Mutations at the interface between a nanobody and flagellar protein FliT

A helical histidine, surrounded by both hydrophobic and charged side chains, marked the binding site on the target, flagellar protein FliT from Pseudogulbenkiania. All structures and binding effects described here were computed, and would need confirming by experiment.

Target sequence: MDEDVGLSSQVMKLAHITEAMLAAASNAEWERFTELDIERDAHYRQVILEVDAPALANSPELREVLDTVVTQSREIESLLIERCAELQYSLSLTNRQQKLQKIYR

Starting nanobody sequence: QVQLVESGGGLVQAGGSLRLSCAASGITVSDSSNGWYRQAPGKERELVAGILPGNGLTYYADSVKGRFTISRDNAKNTVYLQMNSLKPEDTAVYYCAAWSYSPPSAEYWGQGTQVTVSS

Residues were numbered sequentially along each chain, not by an antibody scheme. In the starting model, target His16 lay against nanobody Ser33 of the CDR1 loop, Leu52 and Pro53 of CDR2, and Trp99 and Tyr101 of CDR3. Nanobody framework residues Tyr37 and Leu47 met the same helix nearer its start. Each candidate carried mutations in the nanobody and was compared with the parent sequence, the best design up to that point.

(1) The candidate with Gly54 to Leu and Asn55 to Ser in CDR2, and Ser105 to Asp in CDR3, was computationally annotated as affinity-enhancing and became the parent sequence. Both CDR2 positions kept their backbone hydrogen bonds to target Glu19, while Leu54 added packing and Ser55 a further hydrogen bond, a hydroxyl being well suited to a carboxylate. These gains may have outweighed placing Asp105 near the like charge of target Glu39.

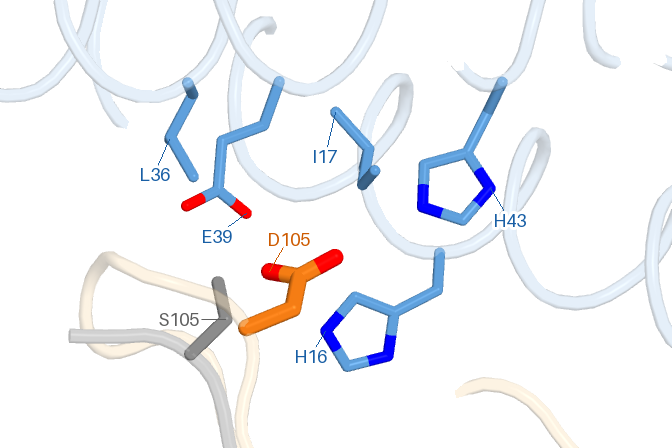
Ser105 to Asp, with the old side chain gray, the new one orange, and target residues including Leu36 and Glu39 blue. In every panel, a dashed line is a polar contact in that particular model; only those that persist from model to model count as bonds in the text.

(2) Gly50 to Thr, Tyr59 to Asn and Ser100 to Thr, compared with the parent sequence, were predicted to reduce affinity greatly. No reliable complex emerged. In the parent, Tyr59 of CDR2 had covered target Ser8, Met12, Glu61 and Val65, a surface that a short, polar asparagine probably could not span.

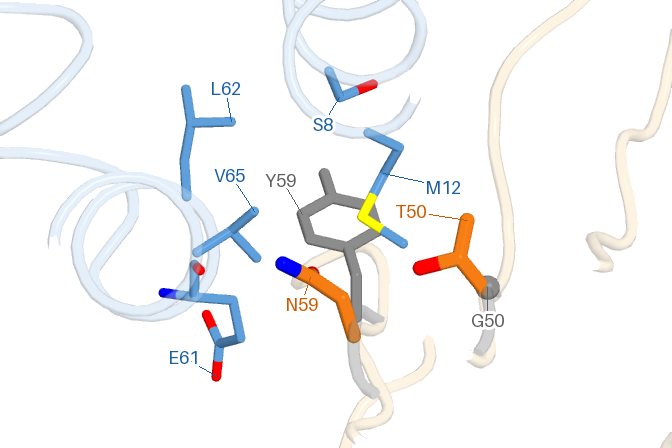
Tyr59 to Asn and Gly50 to Thr, laid onto the parent pose near target Met12 and Glu61.

(3) The candidate with Leu54 to Trp, Ser55 to Trp and Asp105 to Ile was dropped, being predicted to bind far worse. It could not be placed with confidence. Adjacent indole rings may have crowded the CDR2 turn that had hydrogen-bonded to target Glu19.

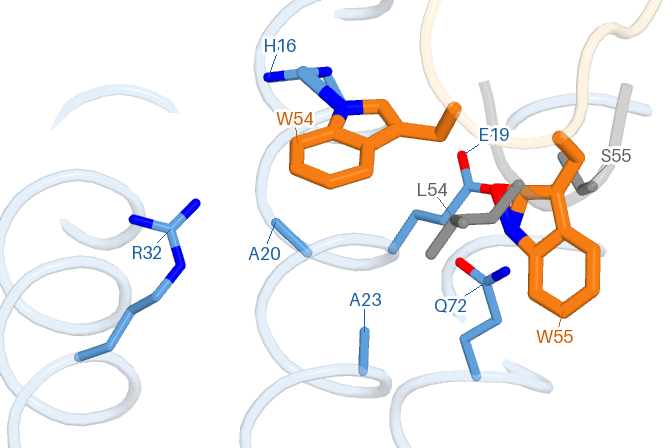
Leu54 to Trp and Ser55 to Trp near target Glu19, Ala23 and Gln72.

(4) With Leu54 to Gly, Ser55 to Asn and Pro103 to Gly, modelled affinity sank far below that of the parent sequence. Positions 54 and 55 lost their hydrogen bonds to target Glu19, and position 103 left target Glu35. New contacts between nanobody Tyr60 and target Glu61 apparently did not compensate.

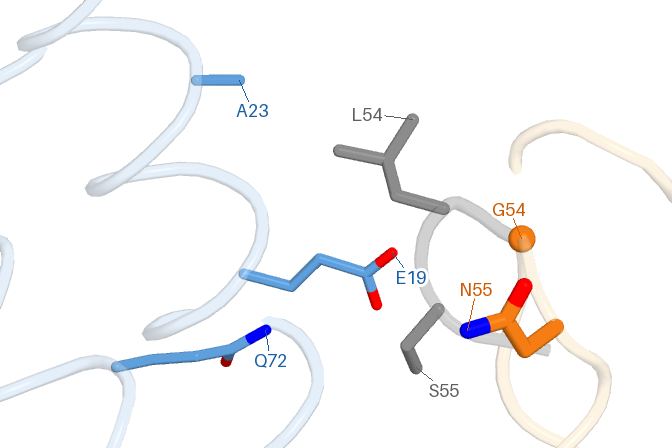
Leu54 to Gly and Ser55 to Asn near target Glu19, Ala23 and Gln72.

(5) The combination of Ser33 to Thr, Leu54 to Ser and Ser55 to Asn was computed to be strongly affinity-lowering. Thr33 still held target His16 and Ser54 hydrogen-bonded to target Glu19, but Asn55 only grazed that glutamate. The loss of Ser55, shared with candidate 4, was a plausible cause.

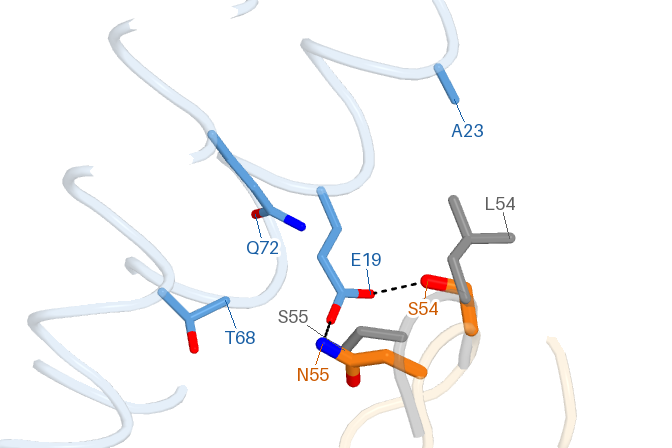
Leu54 to Ser and Ser55 to Asn beside target Glu19 and Thr68.

(6) Leu54 to Gly, Pro103 to Gly and Pro104 to Ser were predicted to roughly preserve affinity, and the parent sequence was retained. Gly54 kept the backbone bond to target Glu19, while positions 103 and 104 made no lasting contact. The leucine and both prolines therefore seemed dispensable, which implicated Ser55 to Asn in candidate 4.

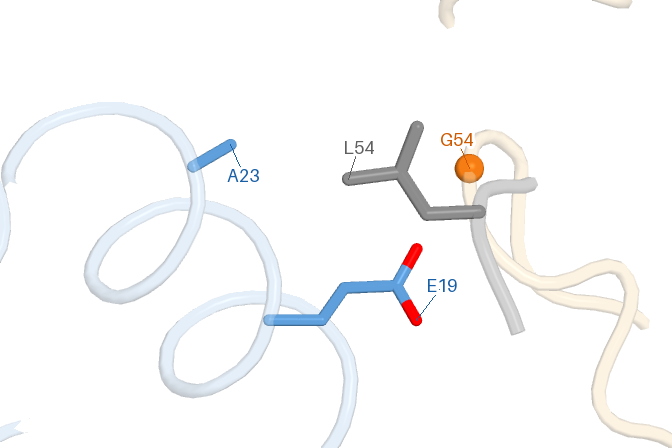
Leu54 to Gly beside target Glu19 and Ala23.

(7) The candidate with Leu52 to Asn, Pro53 to Asn and Pro103 to Ser was set aside, with weaker predicted binding. Leu52 had nestled among target Met12, Ala15, His16 and Glu19, which asparagine merely brushed, and Ser103 lost target Glu35. Although similar in size to leucine, a polar amide probably suited this partly hydrophobic helix face poorly.

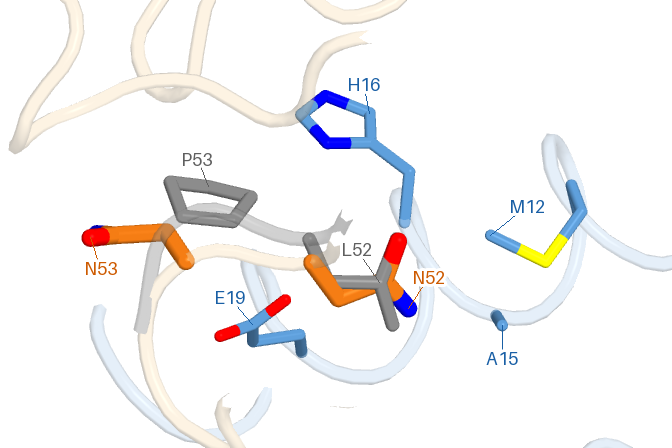
Leu52 to Asn and Pro53 to Asn against target Met12, Ala15, His16 and Glu19.

(8) With Leu52 to Asn, Ser55 to Pro and Ser100 to Gly, expected affinity fell far below the parent's. No dependable pose was found. Proline has neither a backbone NH nor a hydroxyl to offer target Glu19, which may have compounded the loss of Leu52 packing.

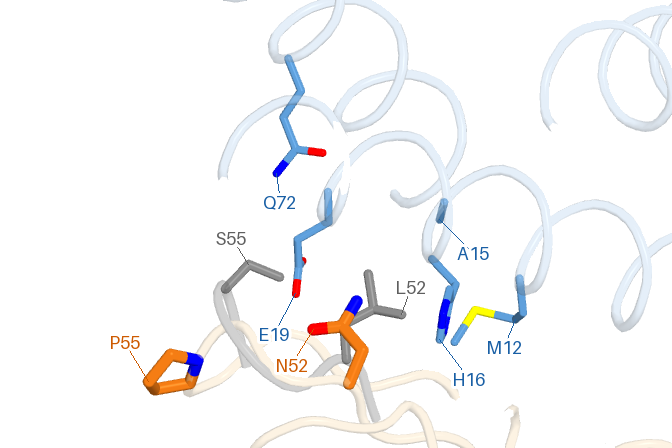
Leu52 to Asn and Ser55 to Pro, laid onto the parent pose near target Met12 and Glu19.

(9) The combination of Leu54 to Val, Ser55 to Ala and Glu107 to Asp was computationally annotated as affinity-lowering. Val54 still touched target Glu19, but neither it nor Ala55 hydrogen-bonded there. Asp107 preserved the salt bridge to target Lys13, so CDR2 was the likelier source of the decline.

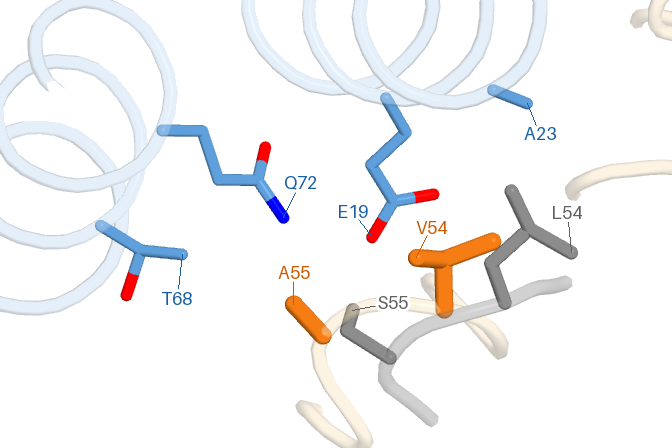
Leu54 to Val and Ser55 to Ala near target Glu19 and Thr68.

(10) Leu52 to Thr, Tyr59 to Pro and Asp105 to Asn were predicted to reduce affinity sharply relative to the parent sequence. The binding mode was left uncertain. Two side chains that had covered target Met12 were replaced at once, and proline may also have distorted the strand carrying position 59.

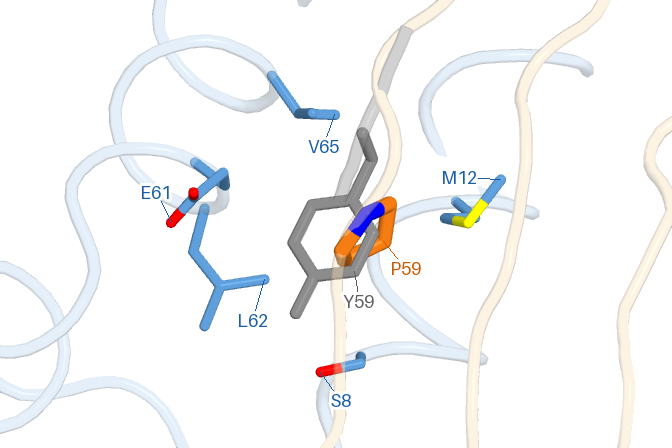
Tyr59 to Pro near target Ser8, Met12, Glu61 and Val65.

(11) The candidate with Pro53 to Ala and Glu107 to Asp was kept as the new parent sequence, with better predicted binding. Pro53 had only skimmed target Glu19, whereas Ala53 formed a backbone hydrogen bond to it, presumably through the NH that proline lacks. The shorter Asp107 still paired with target Lys13, and nanobody Trp99 gained a backbone bond to target His16. Neither mutation was tested alone.

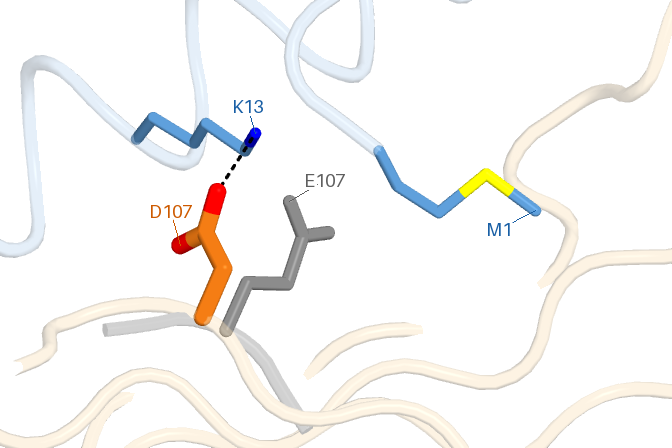
Glu107 to Asp near target Met1 and Lys13.

(12) With Leu54 to His, Trp99 to Tyr and Tyr101 to Gln, modelled affinity dropped below the parent's. His54 kept the leucine's contacts, but the smaller ring of Tyr99 lost target Met12 and Lys13. Target Glu19 also lost its hydrogen bonds from nanobody positions 53 and 101. New bonds to target Glu39 and Arg32 seemed insufficient in exchange.

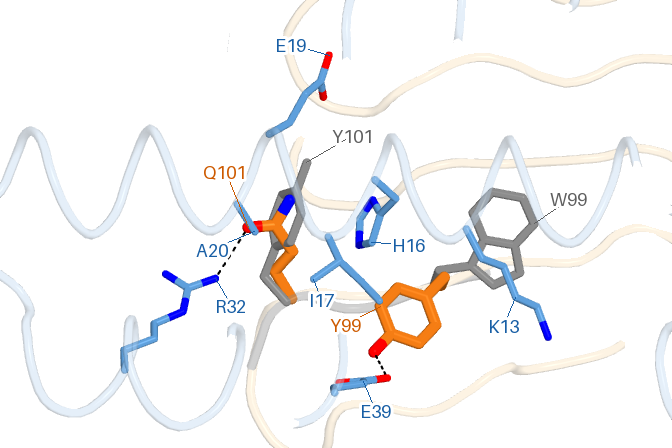
Trp99 to Tyr and Tyr101 to Gln among target Lys13, His16, Arg32 and Glu39.

(13) The combination of Leu57 to Val, Ser100 to Lys and Tyr101 to Leu was computed to be affinity-enhancing and became the parent sequence. Val57 stayed on target Val65 and exchanged target Thr68 for Glu64. Lys100 gained a backbone bond to target His16. Leu101 gave up the tyrosine's contact with that histidine and its hydrogen bond to target Glu19, instead lying against target Glu19 and Ala20 with a backbone bond to Arg32. CDR3 may have settled more favorably, though no single mutation could be credited.

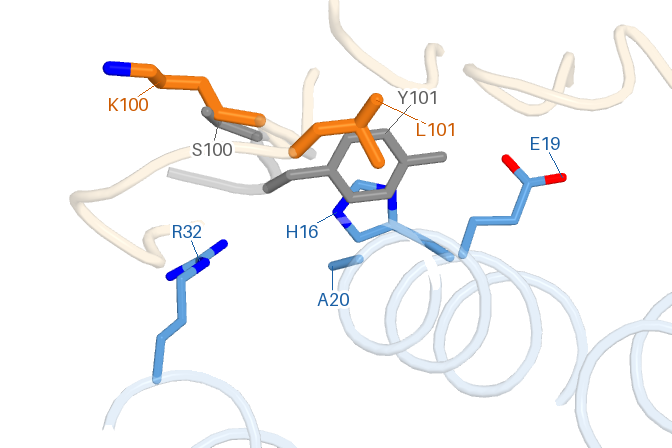
Tyr101 to Leu and Ser100 to Lys near target His16 and Arg32, with the old binder laid onto the new pose.

(14) Ser55 to Asn and Asp107 to Tyr, compared with the parent sequence, were predicted to weaken binding greatly. Asn55 bonded to target Thr68 instead of Glu19, and Tyr107 replaced the salt bridge to target Lys13 with packing against that lysine and target His16. Two charged target residues thus lost complementary partners, and either loss could have been costly.

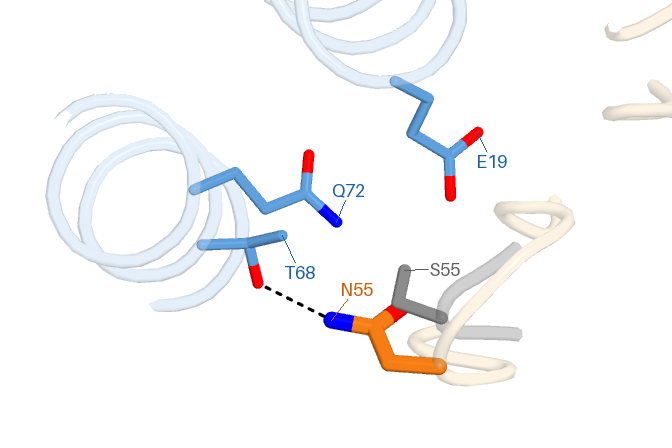
Ser55 to Asn among target Glu19, Thr68 and Gln72.

(15) The candidate with Ser33 to Ala and Leu101 to Tyr was discarded, with far weaker predicted binding. Ala33 touched target His16 without hydrogen-bonding to it, and Tyr101 lost the backbone bond to target Arg32. Earlier parents had accommodated Tyr101, suggesting that the missing Ser33 hydroxyl contributed.

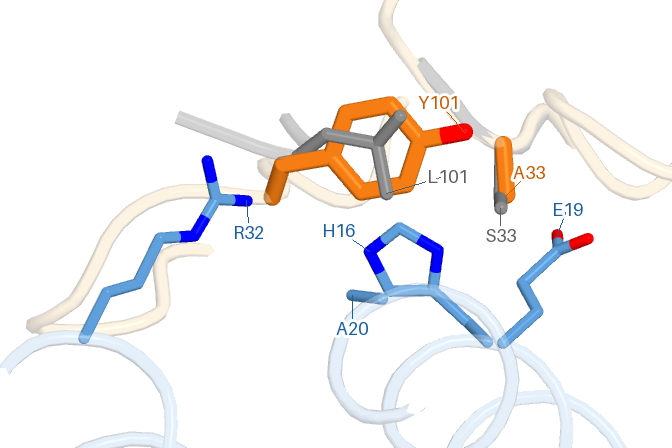
Leu101 to Tyr and Ser33 to Ala near target His16 and Arg32, with the old binder laid onto the new pose.

(16) With Tyr59 to Arg, Leu101 to Val and Ser102 to Phe, computed affinity sank far below the parent's. Arg59 hydrogen-bonded to target Ser8 but lost target Glu61, and the shorter Val101 scarcely reached target Glu19 and Ala20. Phe102 met target Glu29, while nanobody Asp105 lost a salt bridge it had by then formed with target Arg32. Both loops may have fitted less well.

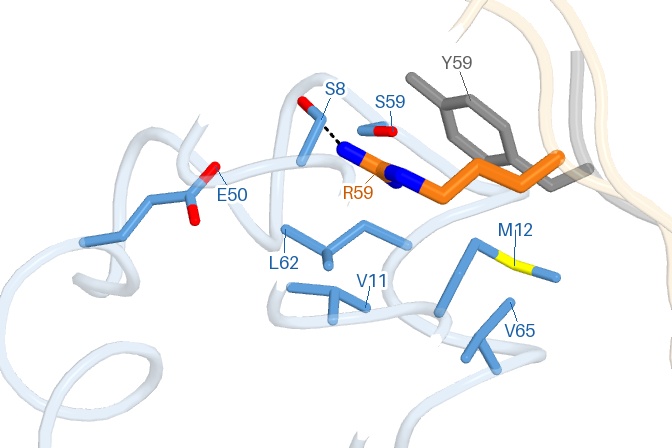
Tyr59 to Arg near target Ser8, Met12, Leu62 and Val65.

(17) The combination of Lys100 to Ser, Pro103 to Gly and Asp105 to Gly was computationally annotated as roughly affinity-preserving, and the parent sequence stood. Ser100 kept the backbone bond to target His16, and Gly103 traded packing for a backbone bond to target Arg32. Removing Asp105 cost the salt bridge to that arginine but relieved a like-charge approach to target Glu35, effects that perhaps cancelled.

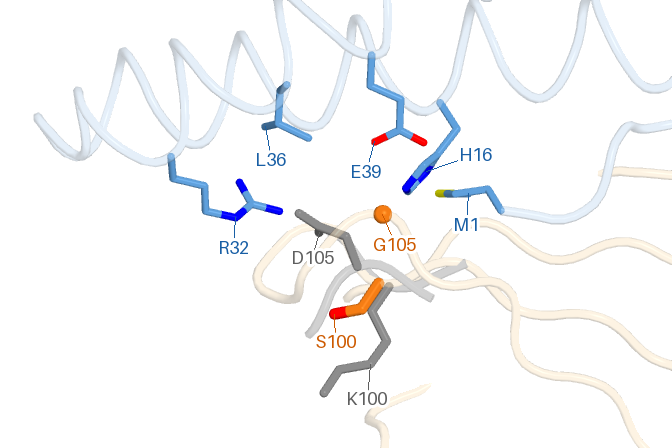
Lys100 to Ser and Asp105 to Gly near target His16, Arg32 and Glu39.

(18) Leu52 to Ala and Leu57's successor Val57 to His were predicted to reduce affinity greatly relative to the parent sequence. Ala52 retained only glancing contact with target Met12 and Glu19, while His57 left target Glu64 and Val65 to bond with Thr68. That polar contact probably could not repay the lost hydrophobic packing.

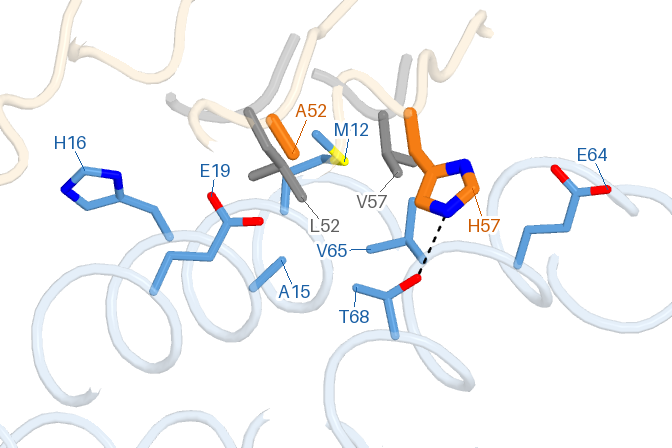
Leu52 to Ala and Val57 to His near target Met12, Glu19, Val65 and Thr68.

(19) The candidate with Ser33 to Tyr, Leu52 to Arg and Pro103 to Trp was dropped, being expected to bind far worse. It gave no trustworthy complex from which to read contacts. The bulkier residues may have clashed where their predecessors had met target His16 and Arg32, with arginine also bringing charge to the patch around target Met12.

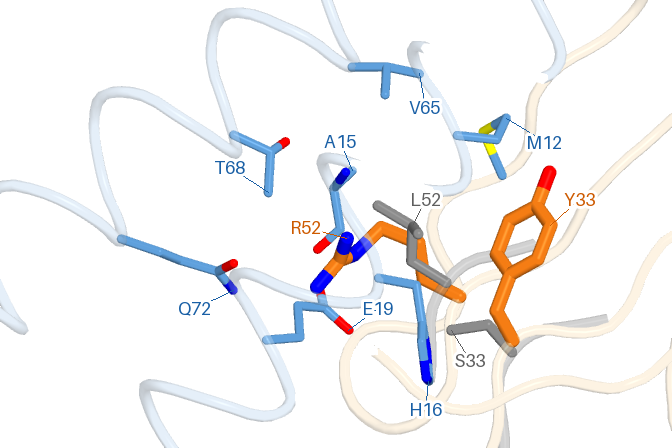
Leu52 to Arg and Ser33 to Tyr, laid onto the parent pose near target Met12 and His16.

The best design was candidate 13, which also carried the mutations of candidates 1 and 11. Its interface was modelled with confidence, and it was predicted to bind far better than the starting nanobody.

Final nanobody sequence: QVQLVESGGGLVQAGGSLRLSCAASGITVSDSSNGWYRQAPGKERELVAGILALSGVTYYADSVKGRFTISRDNAKNTVYLQMNSLKPEDTAVYYCAAWKLSPPDADYWGQGTQVTVSS

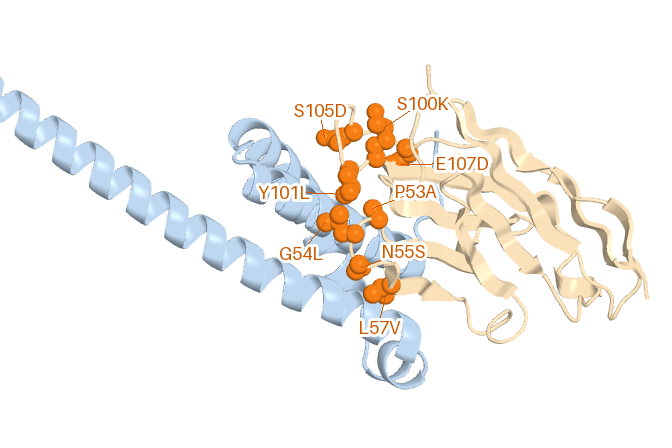
The final complex, with the target pale blue, the nanobody pale orange and the side chains that differ from the start as orange spheres.

Overall, the predictions favored a binder that combined hydrogen bonds to target Glu19 and His16 with hydrophobic cover for target Met12. The glutamate was best served by the backbone of nanobody positions 53 to 55, with alanine rather than proline at 53 and the small hydroxyl of Ser55. The histidine was held by nanobody Ser33, the broad ring of Trp99 and a backbone bond at position 100. The methionine was covered by aliphatic Leu47 and Leu52 and aromatic Tyr59 of the nanobody. The favored design also placed valine at 57 against target Val65, leucine at 101 against target Ala20, and an acidic residue at 107 opposite target Lys13. Nanobody positions 54, 100 and 103 to 105 tolerated small side chains. Although mutations were only assessed in groups, the predictions argued against asparagine or other replacements for Ser55, small or polar residues at 52, loss of Tyr59, and added bulk beside target His16 and Glu19.